The target is an RNA-binding protein from Thermococcus, with the sequence: MVVLVITCPPGREGDAILELEWALKRVRVRGTDWRGVLTAETPMSKEDAIKNLLSFETQALQRVVPLDTIVSADYDAIREEVLKLMKGKEGAFAVRARVRGNKRLSARELEIKLGSEIVEAFGLPVNLSDPDWTVVVEVFGKKAYVGALGRREMMKFEVKE

The starting binder is a nanobody, numbered sequentially along its chain: EVQLVESGGGLVQPGGSLRLSCAASGFTFSVHNISWVRQAPGKGLEWVATILAAKGHKYYVDSVKGRFTISRDNAKKSLYLQMNSLRAEDTAVYYCARKGDSDDIRKRNRPKLHRGQGTLVTVSS

Here is the predicted structure of the unmutated complex.
């Protein structure tokens, strides 16, 4: 099971949805309150989902962020999942957070606090510019999408006409 | 087999309205995202609108936003497109469509959409 946060140009969401349904098996695509932002879930493994998305000739996808789970948008729930995901990993890391529609959480505070927790728990070095692992937290209202991405797992596409 | 049958097209003056319908059969309509796409003379297919199965979110290409409304009736297995304030540039054959069935991960071409025969909309004085 992988969960995904997807961006596309506003006004291209239908093309993006069709392309996700083309590339991903049994994908469930959901809308969000933010134009050009979609979420999706598929029973595929993260590796297979990435492989398919990179091999299909899409036109309307901008970014596709493959993540590991959805938790409540609560610091303790996010922290617990982040520590679980980073256990046993080696190399430098960075935390990247984005918060939409939530007044209790701050992206900056999430990045700082979660980064400190990872250093304290596992002793991994921080590298904000060129990490081996990127911990991603995407908050949409009451839900947080959380994942740990290796190099090249955050996919960027060139939008075509 | 999957079948989609469009109807409701016709000749209309600029500023006029039309309502397109699509009757679906041969698949579980209620769990599929369904789209309207169109093809103007001499042009490729253009995506127009999509309605999601989950929660009924609706998306439109910018050129029709505010003028067109997509809707669905799962009990009747039907998709609709209400088109208001029609312009000459809306002249096209309109198709309802869902994703084609393809599991071939090595395909480089976009999969063929399941779509009907289309219904012609002509906006002309």
């Amino acid at each position: 099971m992988v969960v995904l946060v997807i961006t596309c140009p506003p006004g291209r969401e239908g093309d993006a949805i069709l392309e996700l349904e083309w590339a991903l098996k049994r994908v469930r695509v959901r809308g969000t309150d933010w134009r050009g932002v979609l979420t999706a879930e598929t029973p595929m493994s993260k590796e297979d989902a990435i492989k398919n998305l990179l091999s299909f000739e899409t036109q309307a996808l901008q970014r596709v962020v493959p993540l590991d789970t959805i938790v409540s948008a609560d610091y303790d729930a996010i922290r617990e999942e982040v520590l679980k995901l980073m256990k046993g990993k080696e190399g430098a890391f960075a935390v990247r957070a984005r918060v939409r529609g939530n007044k209790r959480l701050s992206a900056r505070e999430l990045e700082i606090k979660l980064g400190s927790e990872i250093v304290e728990a596992f002793g991994l070095p921080v590298n904000l510019s060129d990490p081996d692992w990127t911990v991603v937290v995407e908050v949409f209202g009451k839900k947080a999408y959380v994942g740990a991405l290796g190099r090249r797992e955050m996919m960027k596409f060139e939008v075509k006409e | 087999e999957v079948q989609l049958v469009e109807s409701g097209g016709g000749l209309v003056q600029p500023g006029g309205s039309l309502r397109l319908s699509c009757a679906a059969s041969g698949f579980t309509f209620s769990v599929h995202n369904i789209s309207w796409v169109r093809q103007a003379p001499g042009k490729g297919l253009e995506w127009v609108a999509t309605i999601l199965a989950a929660k009924g979110h609706k998306y439109y290409v910018d050129s029709v936003k505010g003028r067109f409304t997509i809707s669905r009736d799962n009990a009747k297995k039907s998709l609709y497109l209400q088109m208001n304030s029609l312009r000459a540039e809306d002249t096209a054959v309109y198709y309802c469509a869902r994703k084609g069935d393809s599991d071939d991960i090595r395909k480089r071409n976009r999969p063929k959409l399941h779509r009907g025969q289309g219904t012609l909309v002509t906006v002309s004085s």

Every effect reported here rests on a prediction model's interface score, so structures and outcomes alike are computed rather than measured.

The first step, L52Y in the binder's CDR2, is predicted to impair binding severely. The leucine rests against target residues I17 and R30, whereas with tyrosine the model cannot place the binder reliably. The space beside those residues may be too tight for an aromatic ring. The starting design remains the incumbent, the best design so far and the basis for the next step.

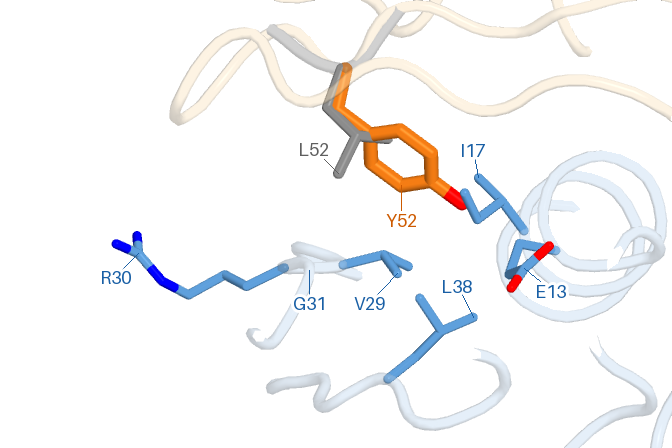
L52Y overlaid on the earlier pose near target I17 and R30, with the old side chain gray, the new one orange and target residues blue. Dashes in these pictures mark polar contacts in a single prediction; some don't hold up in repeat predictions, and the text doesn't count them.

The next step combines K55W and Y59N in CDR2, and the variant is far inferior by the score. Binder K55 has no steady partner, but Y59 lies against target E13, I17 and L38. No dependable complex emerges for the variant. Losing the broad tyrosine surface is a plausible cause, although the paired replacements cannot be judged separately. Neither is kept.

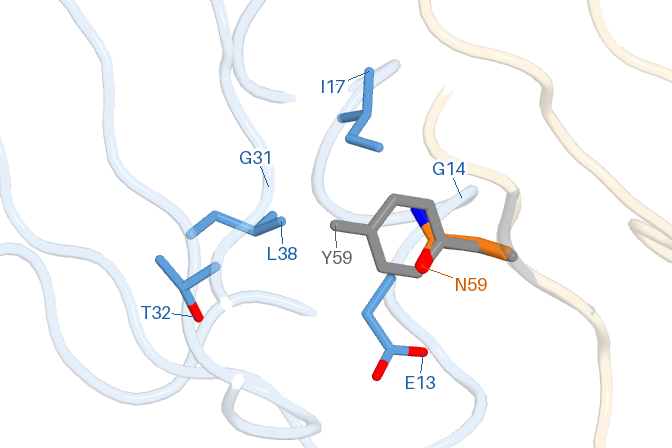
Y59N overlaid on the earlier pose, with target E13, I17 and L38.

R110M, in CDR3, is expected to reduce affinity. The arginine forms a salt bridge with target E19 and touches target W22. Methionine offers a long, flexible chain without the charge, and the binder's placement becomes uncertain. This suggests that nonpolar contact alone is not enough here, and R110 stays.

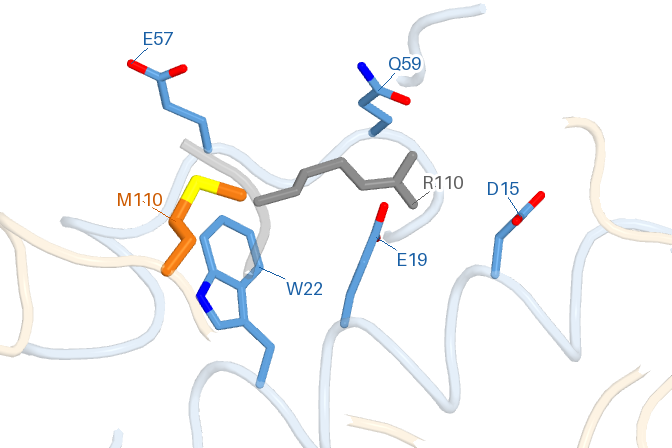
R110M overlaid on the earlier pose, near target E19 and W22.

With K99A, also in CDR3, the binder is predicted to bind much better. The lysine contacts target E21 without forming a salt bridge. Alanine touches both E21 and W22 of the target, and the backbone of binder K112 gains a hydrogen bond to W22. The small methyl group probably lets the loop settle more closely against this target helix. The variant becomes the incumbent.

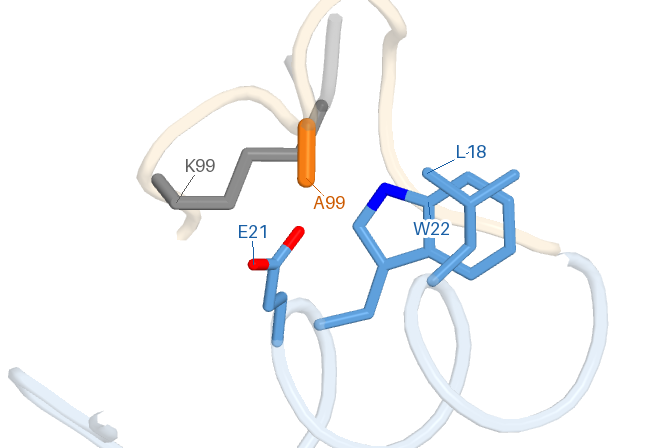
K99A beside target L18, E21 and W22.

At the same position, A99F is expected to reduce affinity sharply. Phenylalanine reaches target L18 as well as E21 and W22, but the binder shifts. New contacts appear, including a hydrogen bond from binder N33 to the backbone of target V29, while the bond between binder K112 and target W22 disappears. Together with the lysine result, this implies that bulk at position 99 disturbs the fit even when it adds contacts. Alanine is retained.

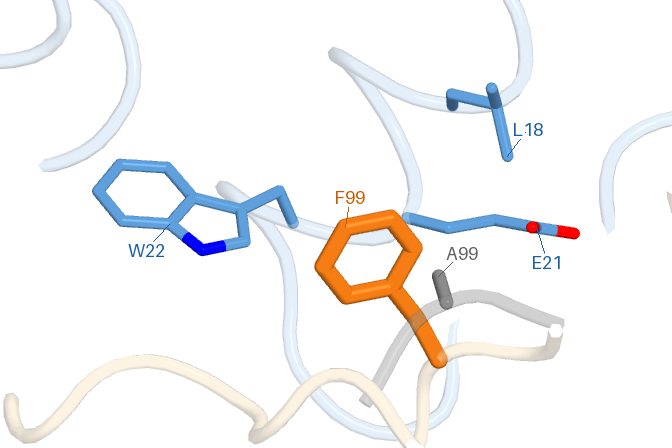
A99F with target L18, E21 and W22.

The single replacement Y59V in CDR2 is far inferior by the score. Valine is hydrophobic, but presumably too short to cover target E13, I17 and L38 as tyrosine does, and the model finds no convincing arrangement of the two proteins. Both variants that shorten this side chain thus point to a need for the ring's reach. The incumbent keeps Y59.

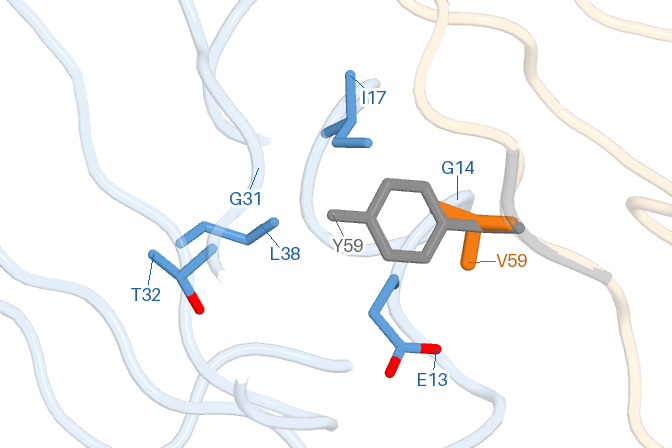
Y59V overlaid on the earlier pose, near target E13, I17 and L38.

K112V, in CDR3, is predicted to improve binding. Both residues hydrogen-bond to target W22 through their backbone, and the only other difference is that binder framework residue W47 loses contact with target D15. The contacts do not explain the gain. V112 is carried forward alongside A99.

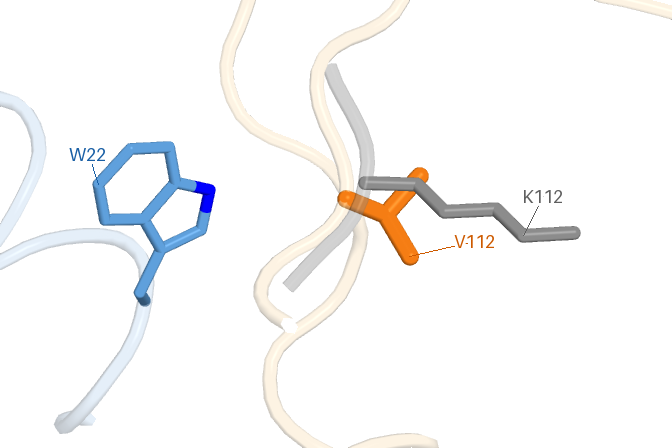
K112V next to target W22.

The neighbouring replacement P111R is expected to enhance affinity. Proline touches target W22 and F56. Arginine preserves those contacts, extends to target Q59, and adds a salt bridge with target E19 and a hydrogen bond to the backbone of target E57. Nearby, binder N109 now meets F56. Arginine appears to suit this mixed surface because its hydrocarbon stem can lie along aromatic rings while its charged tip finds oxygen partners. R111 joins the incumbent.

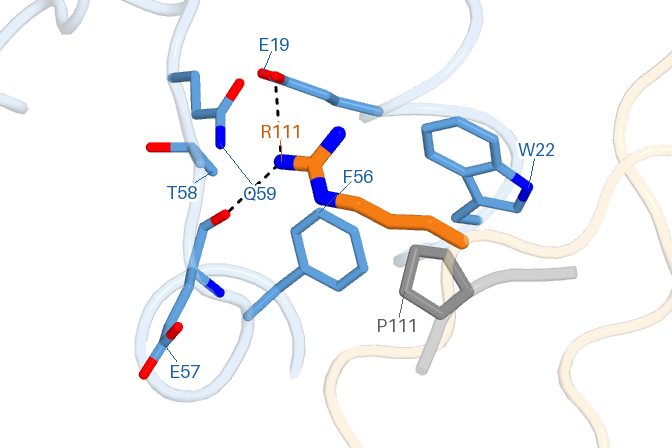
P111R among target E19, W22, F56, E57 and Q59.

V112I leaves predicted binding about the same. The backbone hydrogen bond to target W22 persists. Elsewhere in CDR3, S102 and D103 gain contacts with target L24 and K25, while N109 and L113 lose theirs with target F56 and W22. These exchanges may simply cancel, and valine stays.

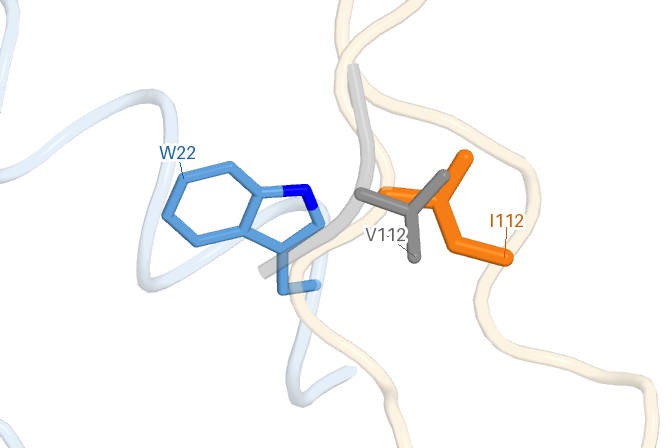
V112I beside target W22.

Pairing N33I in CDR1 with R111M in CDR3 is predicted to impair binding greatly. In the incumbent, N33 hydrogen-bonds to target E21, and R111 makes polar contacts with target E19 and E57. Neither nonpolar side chain can reproduce such interactions, and the modelled complex is unreliable. Either loss could be responsible, and both replacements are dropped.

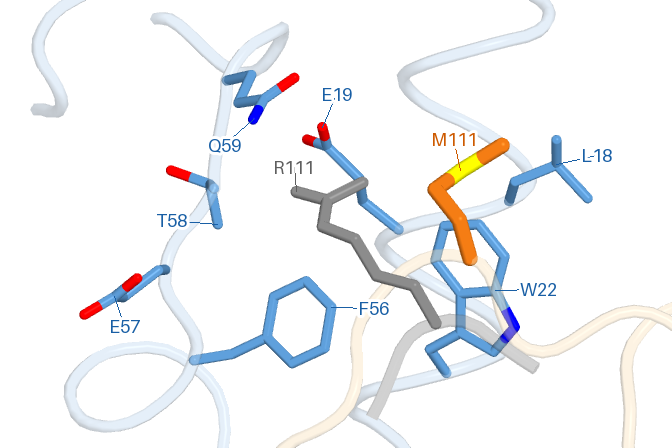
R111M overlaid on the earlier pose, with target E19, W22, F56 and E57.

With R111F alone, the binder is predicted to bind much worse. An aromatic side chain might seem a natural partner for target W22 and F56, yet phenylalanine makes no lasting contact with the target. The salt bridge and hydrogen bond of arginine vanish, and binder N109 and L113 also lose touch with those two rings. The site seems to reward the flexible reach and charge of R111, which is retained.

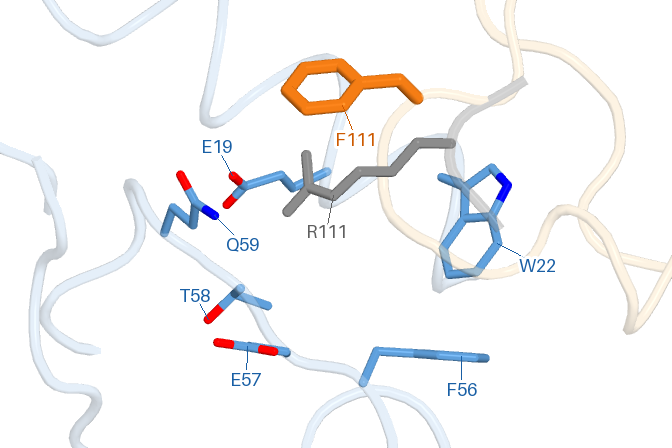
R111F near target E19, W22, F56 and Q59.

V112S is roughly equivalent to the incumbent by the score. Small, polar serine makes the same backbone hydrogen bond to target W22 as valine, which suggests that a hydrophobic side chain is not required here. The incumbent is unchanged.

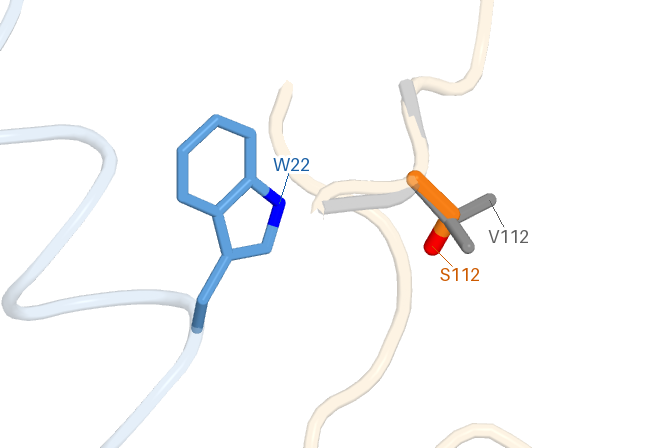
V112S with target W22.

V112L is expected to reduce affinity by a wide margin. The binder adopts a different pose, in which residue 112 touches target I17 and no longer bonds to W22. Since the equally large isoleucine is tolerated, size alone cannot be the reason, and the contacts do not reveal why leucine changes the pose. Valine again stays.

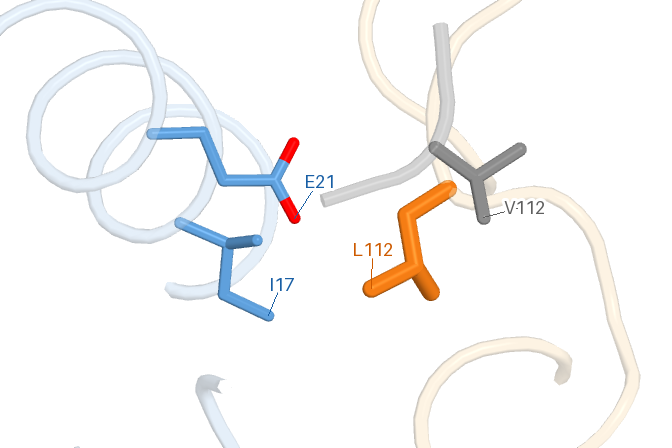
V112L near target I17 and E21, with the old binder overlaid on the new pose.

The next step joins K55D in CDR2 with V112Y in CDR3, and the result is superior by the score. Where K55 has no stable partner, aspartate lies against target R30 and hydrogen-bonds to the backbone of target G31. Tyrosine keeps the backbone bond to target W22. Binder N33 and L52 gain packing contacts, while W47 and N109 lose some. Exchanging a positive charge for a negative one beside an arginine is a reasonable explanation, but this step does not isolate it. Both replacements enter the incumbent.

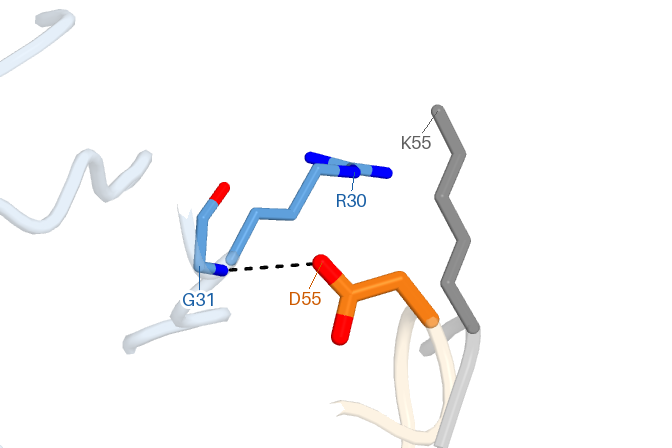
K55D beside target R30 and G31.

V31Y in CDR1 together with L52F in CDR2 is predicted to impair binding severely. V31 only grazes target R28, whereas L52 nestles against target I17, V29 and R30. The model cannot settle on a placement for the variant. The result echoes L52Y and fits the idea that position 52 lacks room for a ring, although V31Y may contribute. Neither is adopted.

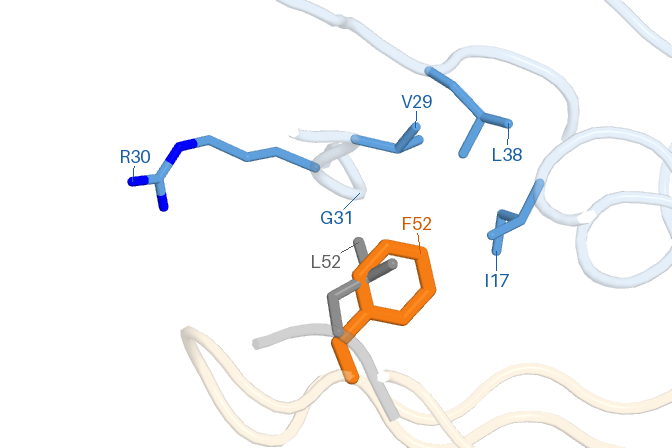
L52F with target I17, V29 and R30.

Combining G100Y and Y112S in CDR3 leaves expected affinity essentially unchanged. Glycine makes only glancing contact with target E21 and W22, and the much larger tyrosine merely brushes W22. Serine maintains the backbone hydrogen bond at position 112. Neither side chain appears to engage the target much, and the incumbent stands.

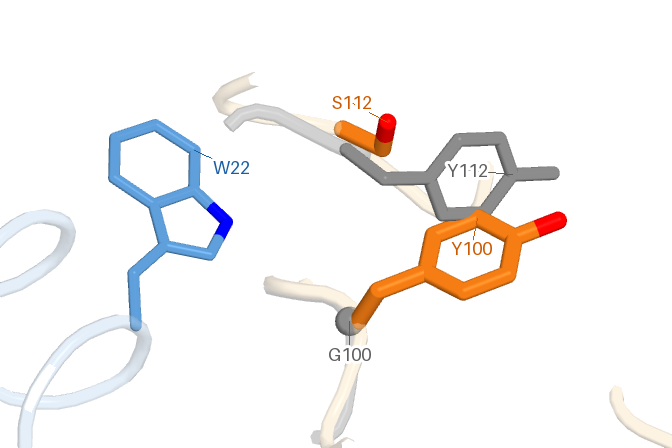
G100Y and Y112S near target W22.

Y112P is about level with the incumbent by the score. Proline keeps the backbone hydrogen bond to target W22 and also leans against that residue, while binder L113 loses contact with target L18. Because proline has no backbone NH, the bond presumably uses the carbonyl oxygen, which would explain why such different residues can make it. Tyrosine is kept.

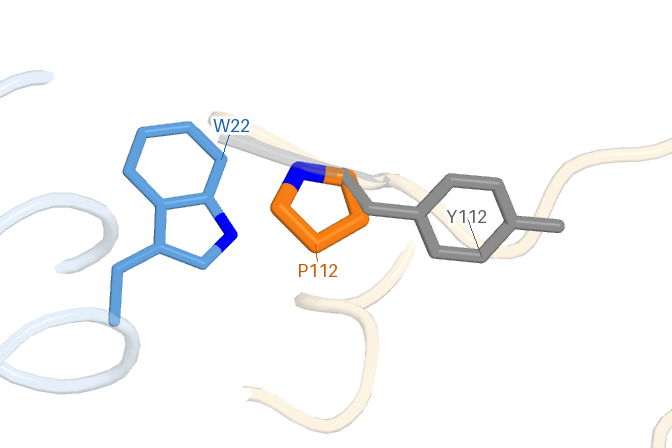
Y112P next to target W22.

The best design overall carries K55D, K99A, P111R and K112Y. It is predicted to bind much better than the starting nanobody, and its interface is modelled with confidence. Its sequence is: EVQLVESGGGLVQPGGSLRLSCAASGFTFSVHNISWVRQAPGKGLEWVATILAADGHKYYVDSVKGRFTISRDNAKKSLYLQMNSLRAEDTAVYYCARAGDSDDIRKRNRRYLHRGQGTLVTVSS

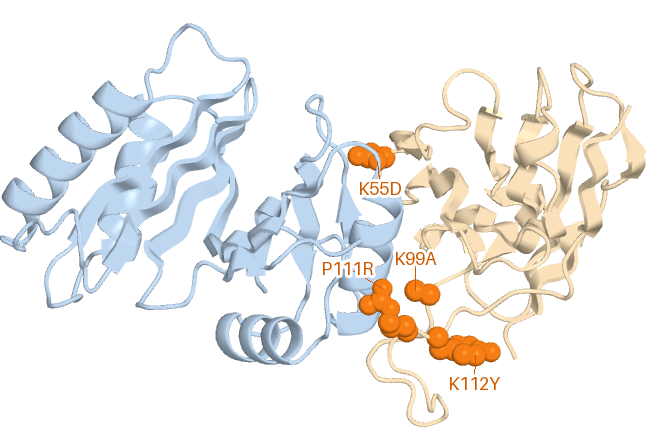
The whole final complex, with the target pale blue, the binder pale orange and the side chains that differ from the start as orange spheres.

The predictions favor a binder whose CDR3 fits closely around target E19, E21, W22 and F56. That calls for a small side chain at position 99, where alanine outperforms lysine and phenylalanine, and for arginine at 111, which combines contact with the aromatic rings and a salt bridge to E19. Arginine is also preferred to methionine at 110, though that comparison comes from the starting design, where R110 pairs with E19; in the final complex it touches target F56 and bonds to the backbone of target S55. Position 112 works mainly through its backbone and accepts varied side chains, but lysine and especially leucine are disfavored.

Around target I17 and R30, the predictions favor leucine at binder position 52 and the broad ring of tyrosine at 59. Aspartate at 55, beside target R30, and asparagine at 33, bonded to target E21, also look worth keeping, although each is tested only in paired replacements. The changes to avoid are aromatic rings at 52, 99 or 111, a shorter side chain at 59, and nonpolar substitutes for the arginines at 110 and 111.